Interviewer: What surface does this minibinder cover on its target, replication factor A protein 3 from Agaricomycetes? Here are the sequences.

Target: MADHVTPRVNFAQHSKFVGRTVRVAGKVKKTNHDQTLVLECSDGGEILAKMSMEHQVDTAFVELIGQVLEPGVLKVRAVISLSDDMDTKILNYVAELWHDPKYESMF

Starting binder: MSDEELKKKLKLLLEFDLELYKLVKKFGVDEKLFFSKLSFAYIYNKLVFEEVKKNPKIFEEVKKEIGADPKDVDEVYNLILEIVQ

Co-folded model of the target and the binder:
Amino acid sequence: MADHVTPRVNFAQHSKFVGRTVRVAGKVKKTNHDQTLVLECSDGGEILAKMSMEHQVDTAFVELIGQVLEPGVLKVRAVISLSDDMDTKILNYVAELWHDPKYESMF
Amino acid sequence: MSDEELKKKLKLLLEFDLELYKLVKKFGVDEKLFFSKLSFAYIYNKLVFEEVKKNPKIFEEVKKEIGADPKDVDEVYNLILEIVQ
């Protein structure tokens, strides 16, 4: 377990990281007037992302870096624009591969 | 770090990114965008690649041990080197 490594997670994985900062990639489903965003994670689950005024969302697919406040809720610290045509199966495979025991010594 | 430790780390990094590379090629995603944003090797293991560059036989030995097409291994390695720079 590398404390300096920010893990990539999908929806099924994220609840094990309450209190920690993670990377979650997915499709932007909705942006709300109250500075929240609904992200559809790569495995289909939805996370409510709490944003701030400086965060810009320019593409349909993004990676959010943020703290898991509770299951299903993320406090966003940074937004990385990905693309409008990203395949969700690839994003989910990255999240699952990140936690594959074969690669545990890399972290 | 020892040469054996360096080979072990490089092999795991390349195997990880080779799995991703094959999927990216199959689905036509921009390779450079993929590796700059999603590759594990880029984010966390720059020092491994800097050490391997000093001793090119390490990569050649690891390439022989990886069960993938050597041409694909070369392509992934060169993509990572370009992005890490």

Designer: It covers a largely hydrophobic patch, including the target's Ile90, Tyr93, Val94, Leu97, Trp98, Tyr103 and Met106. The binder's first helix lies across it, while the following loop and second helix reach toward the target's Val5 and Arg8. Every structure and outcome here is a computer prediction, not a measurement.

Interviewer: What happens on mutating tyrosine 44 to methionine, in the binder's second helix?

Designer: Predicted binding is about the same, so the starting design remains the incumbent. Tyr44 touches the target's Val5 and Trp98 and hydrogen bonds to the Thr6 backbone, whereas methionine only grazes Met106. New contacts elsewhere may compensate.

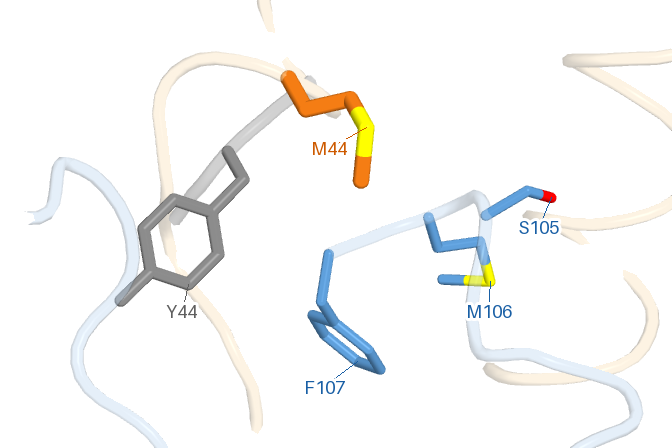
Tyrosine 44 to methionine near the target's Ser105, Met106 and Phe107, with the old binder overlaid on the new pose, the old side chain gray, the new orange and target residues blue. These views use one predicted model apiece and draw its polar contacts as dashes; the discussion ignores those that don't recur across predictions.

Interviewer: And phenylalanine 16 to methionine with glutamate 19 to aspartate, in the first helix?

Designer: This variant is predicted to bind worse and is dropped. Phe16 nestles among the target's Leu97, Trp98, Tyr103 and Met106, while Glu19 hydrogen bonds to Tyr93 and touches Leu97. The variant cannot be placed reliably, and either mutation could be responsible.

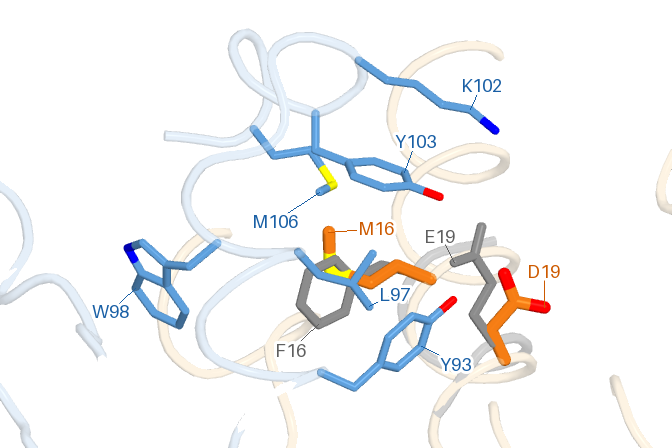
Phenylalanine 16 to methionine and glutamate 19 to aspartate, with the target's Tyr93, Leu97, Trp98 and Tyr103.

Interviewer: What about leucine 12 to isoleucine, earlier in that helix?

Designer: A weaker binder is expected, so leucine stays. It rests against the target's Tyr103 and Met106, and with isoleucine the docking becomes uncertain. Branching nearer the backbone may spoil the fit.

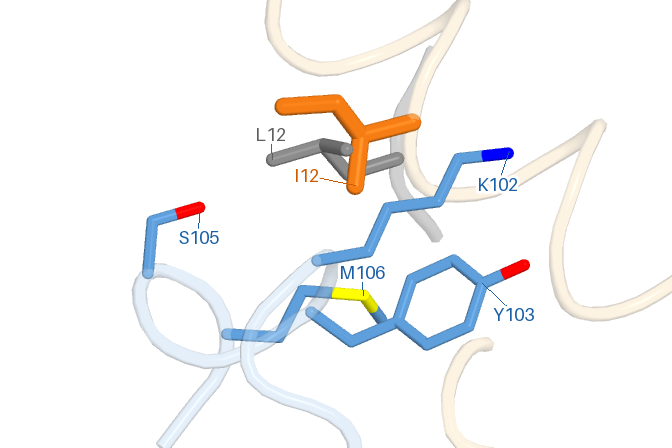
Leucine 12 to isoleucine beside the target's Tyr103 and Met106.

Interviewer: How about leucine 38 to aspartate with alanine 41 to leucine, in the binder's loop?

Designer: The variant is predicted to bind far better and becomes the incumbent. Leu38 offers only a backbone hydrogen bond to the target's Arg8, whereas Asp38 forms a salt bridge with Arg23. Ala41 has no consistent contact, while Leu41 brushes the target's Trp98 and Met106.

The pose also shifts. The binder's Val29 and Phe34 reach the target's Ile90 and Val94, respectively, and Leu33 takes up backbone bonding to Arg8, which Lys37 gives up. Charge pairing and added hydrophobic bulk could both help, but their effects cannot be separated.

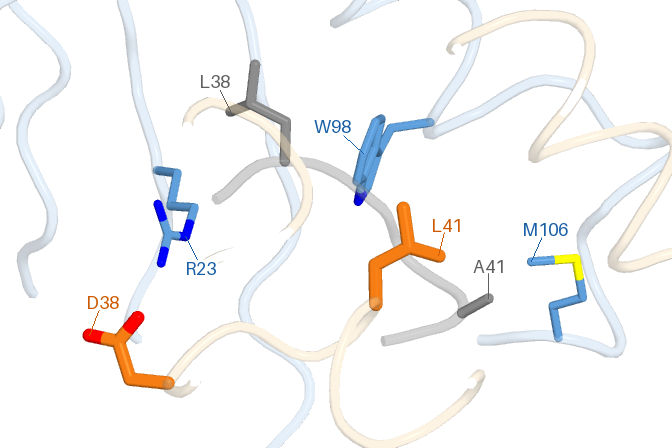
Leucine 38 to aspartate and alanine 41 to leucine near the target's Arg23, Trp98 and Met106, with the old binder overlaid on the new pose.

Interviewer: With those carried forward, what does phenylalanine 34 to leucine do?

Designer: It is predicted to bind worse, and the incumbent stands. In the loop, Phe34 lies against the target's Val94 and Trp98. Leucine loses both and makes a backbone hydrogen bond to Arg8, which apparently cannot replace the ring's packing.

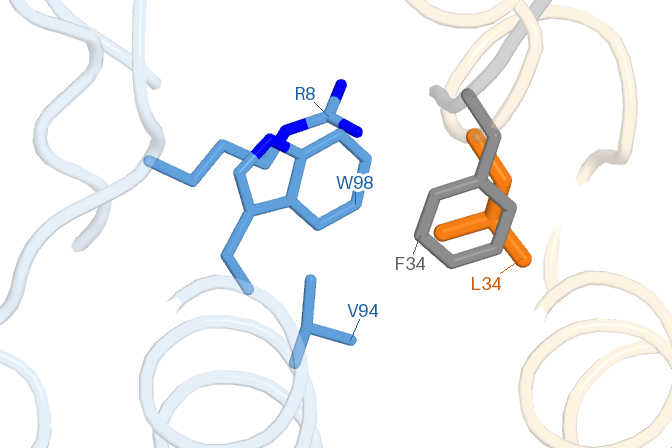
Phenylalanine 34 to leucine with the target's Arg8, Val94 and Trp98.

Interviewer: And glutamate 19 to lysine?

Designer: Expect a much weaker binder, so glutamate stays. Its carboxylate can accept a hydrogen bond from the hydroxyl of the target's Tyr93, which lysine's charged amine cannot. That may be why no dependable pose emerges.

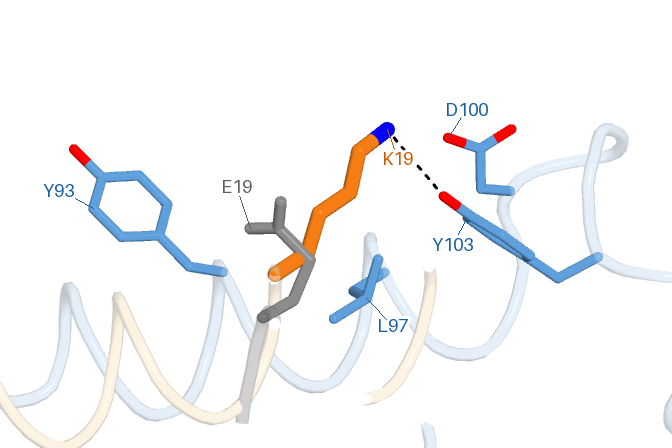
Glutamate 19 to lysine near the target's Tyr93, Leu97 and Asp100.

Interviewer: What of leucine 12 to alanine with leucine 23 to arginine, both in the first helix?

Designer: The pair is predicted to bind far worse and is discarded. Leu12 now touches the target's Lys102, Tyr103 and Met106, and Leu23 touches Ile90 and Tyr93. The variant's placement is uncertain. Alanine removes bulk and arginine brings charge to a hydrophobic spot, so either could do harm.

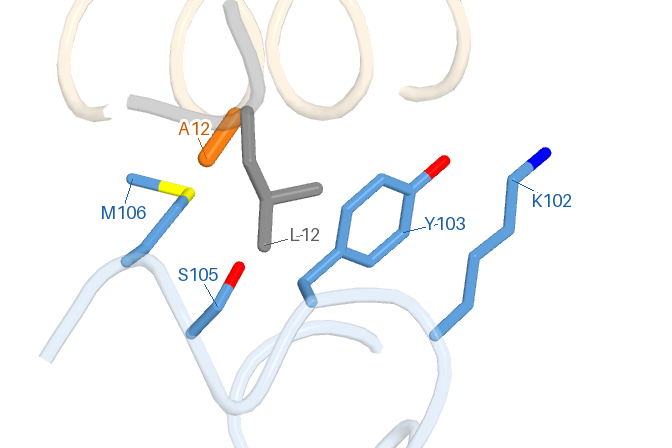
Leucine 12 to alanine beside the target's Lys102, Tyr103 and Met106.

Interviewer: Further along that helix, what about phenylalanine 27 to arginine?

Designer: A far weaker binder is expected, so it is not kept. Arginine retains the ring's contact with the target's Ile90 and adds a salt bridge to Asp87. However, the binder's Leu20 loses the target's Leu97, and Leu33 loses its bond to Arg8. An exposed charge pair seems a poor trade for that disturbance.

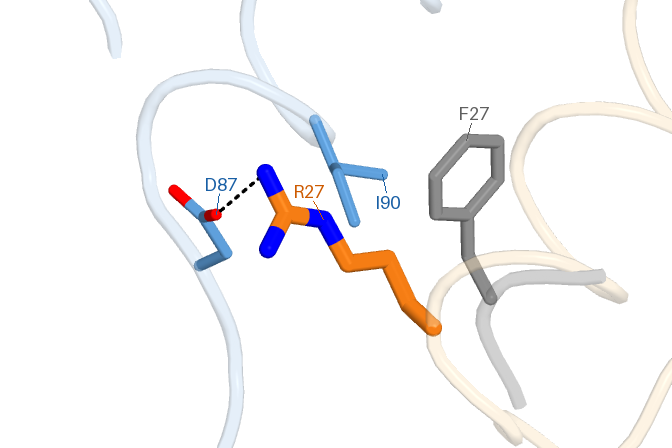
Phenylalanine 27 to arginine with the target's Asp87 and Ile90.

Interviewer: Back in the loop, how does phenylalanine 40 to leucine fare?

Designer: It is predicted to bind much worse, so phenylalanine remains. Both side chains touch the target's Val5 and Phe107, and the contacts do not explain the loss.

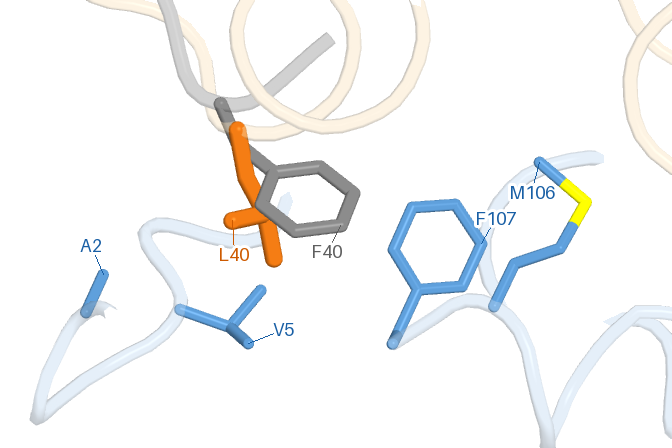
Phenylalanine 40 to leucine near the target's Val5, Met106 and Phe107.

Interviewer: And phenylalanine 16 to arginine?

Designer: This is expected to be a far weaker binder, leaving the incumbent in place. Phe16 is now surrounded by the target's Leu97, Trp98, Tyr103, Met106 and Phe107. With arginine there is no convincing pose, probably because burying a charge there is costly.

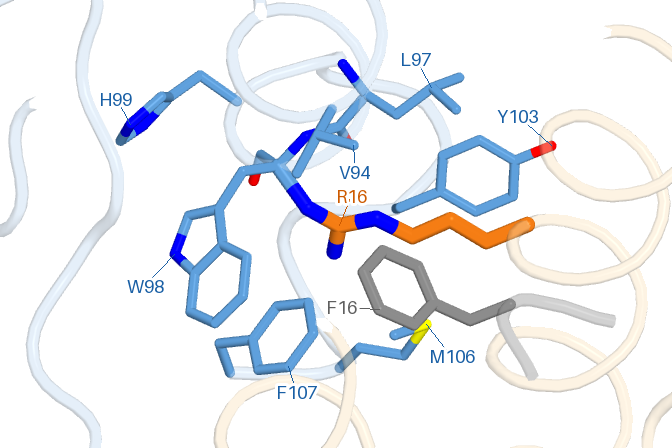
Phenylalanine 16 to arginine among the target's Leu97, Trp98, Tyr103, Met106 and Phe107.

Interviewer: What about leucine 23 to valine?

Designer: It is predicted to bind worse and is set aside. Leucine spans the target's Ile90 and Tyr93, while the shorter valine reaches only Tyr93. Length appears to matter as well as hydrophobicity.

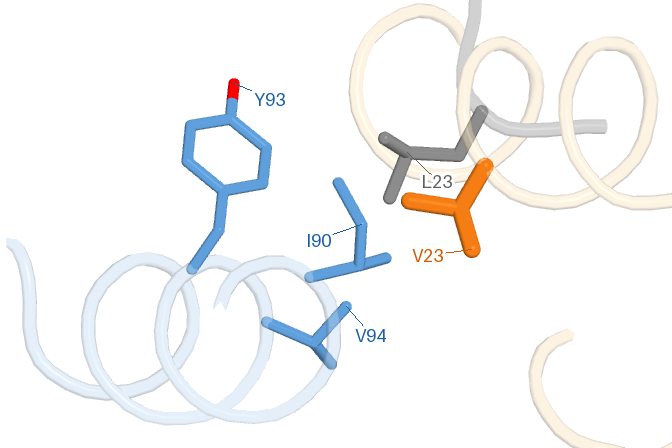
Leucine 23 to valine with the target's Ile90, Tyr93 and Val94.

Interviewer: And phenylalanine 16 to lysine?

Designer: A much weaker binder is expected, so the ring stays. As with arginine, no reliable arrangement replaces its contacts around the target's Trp98 and Tyr103. The pocket seems unsuited to a positive charge.

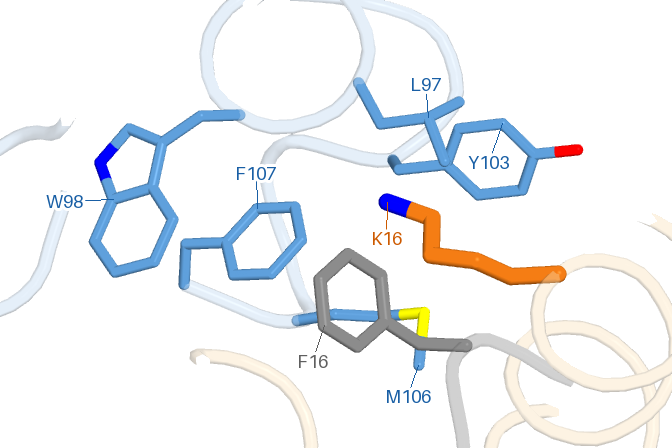
Phenylalanine 16 to lysine among the target's Leu97, Trp98, Tyr103 and Met106.

Interviewer: In the second helix, what does asparagine 45 to histidine do?

Designer: The variant is predicted to bind better and takes over as incumbent. Neither residue contacts the target consistently. Elsewhere, the binder's Leu33, Phe40 and Leu41 gain contacts with the target's Leu82, Trp98 and Phe107, respectively. The effect may be indirect, through how the loop sits.

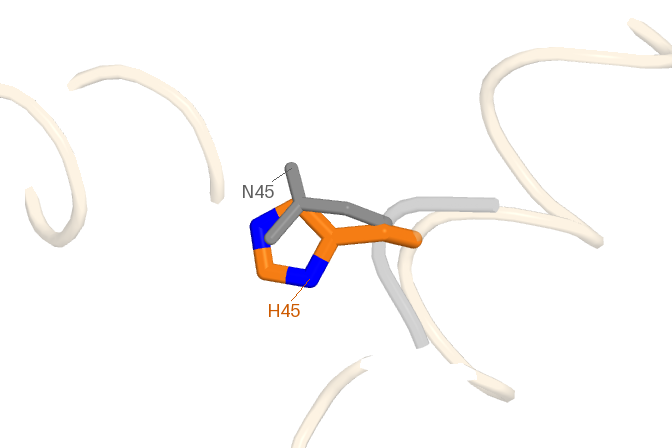
Asparagine 45 to histidine, with no target residue close enough to be drawn.

Interviewer: What about glutamate 19 to aspartate on its own?

Designer: It is predicted to bind far worse, so glutamate stays. The contacts with the target's Tyr93 and Leu97 give way to an uncertain pose. Aspartate keeps the charge but is a carbon shorter, which suggests that reach matters.

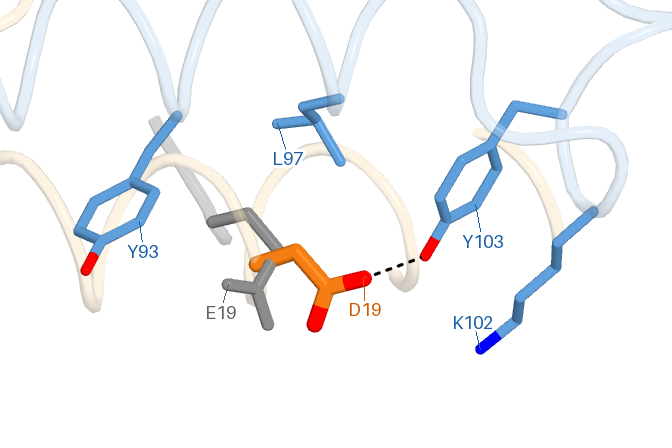
Glutamate 19 to aspartate near the target's Tyr93 and Leu97.

Interviewer: And glutamate 19 to proline?

Designer: Expect a far weaker binder, with the incumbent unchanged. No trustworthy pose is found. Proline cannot offer glutamate's hydrogen bond to the target's Tyr93, and it may also distort the helix.

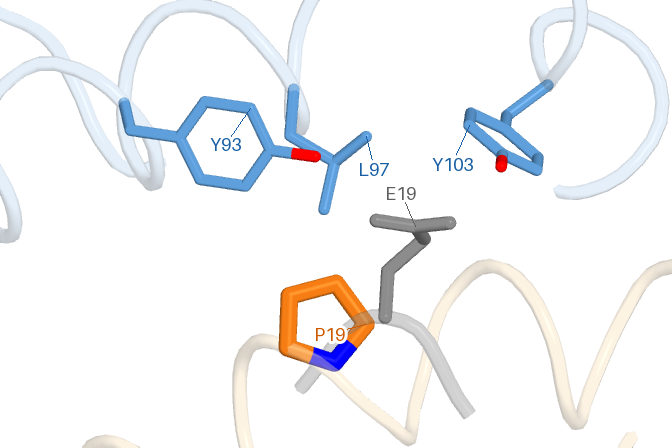
Glutamate 19 to proline near the target's Tyr93, Leu97 and Tyr103.

Interviewer: How does phenylalanine 40 to tryptophan fare?

Designer: The variant is predicted to bind much worse and is dropped. Phe40 now touches the target's Val5, Thr6, Trp98 and Phe107. Tryptophan trades Thr6 and Trp98 for Met106, including a hydrogen bond to that residue's backbone. Since leucine also fares badly, phenylalanine's particular size and shape may matter.

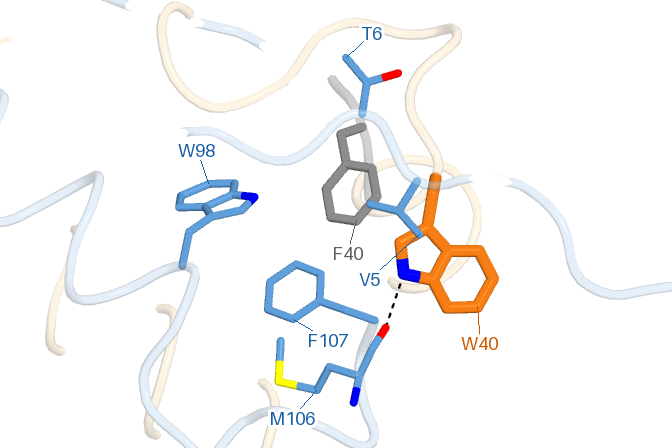
Phenylalanine 40 to tryptophan with the target's Val5, Thr6, Trp98, Met106 and Phe107.

Interviewer: And tyrosine 44 to lysine?

Designer: A stronger binder is expected, and it becomes the incumbent. Both residues touch the target's Met106, while the binder's Phe40 loses Val5, Trp98 and Phe107 on the target. These contacts do not account for the gain.

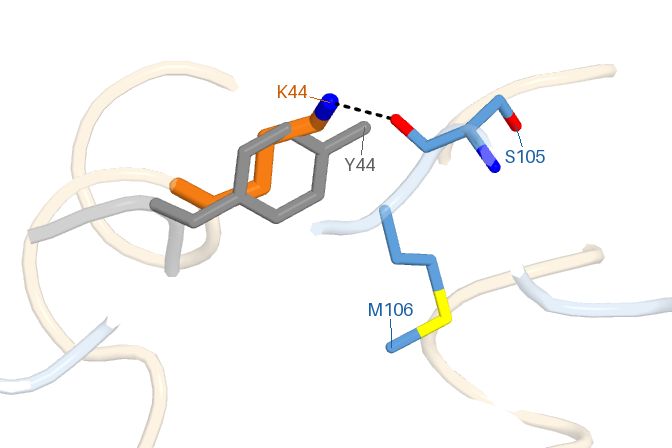
Tyrosine 44 to lysine beside the target's Ser105 and Met106.

Interviewer: Which design is best overall?

Designer: That one, which is predicted to bind far better than the start, with a confidently modelled interface. It carries leucine 38 to aspartate, alanine 41 to leucine, tyrosine 44 to lysine and asparagine 45 to histidine.

Final binder: MSDEELKKKLKLLLEFDLELYKLVKKFGVDEKLFFSKDSFLYIKHKLVFEEVKKNPKIFEEVKKEIGADPKDVDEVYNLILEIVQ

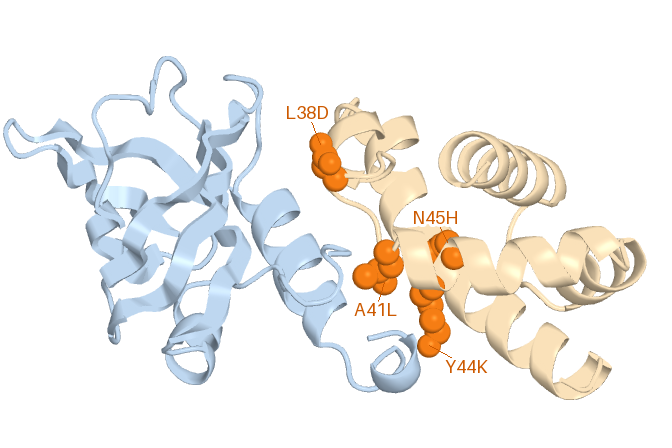
The final complex, with the target pale blue, the binder pale orange and side chains that differ from the start as orange spheres.

Interviewer: So what does this target want from a binder?

Designer: The predictions favor a hydrophobic helix face with Phe16 in the pocket around the target's Trp98, Leu12 against Tyr103 and Met106, and Leu23 and Phe27 over Ile90. Alongside, the binder's Glu19 seems to need both length and an acidic tip for the target's Tyr93. Glu15 pairs with the target's Lys102, though no variant tests it.

In the binder's loop, they favor phenylalanine at 34 and 40, although Phe40 has no steady contact in the final model. They also favor Asp38 with Leu41. In that model, Leu41 meets the target's Phe107, and Asp38 holds Arg23 through a backbone hydrogen bond instead of the earlier salt bridge. Lys44 and His45 are preferred for less clear reasons.

They argue against positive charge at binder positions 16, 19 and 27, proline at 19, shorter side chains at 19, 23 and 34, isoleucine at 12, and resizing Phe40. A new salt bridge or hydrogen bond is not enough if the surrounding hydrophobic fit suffers.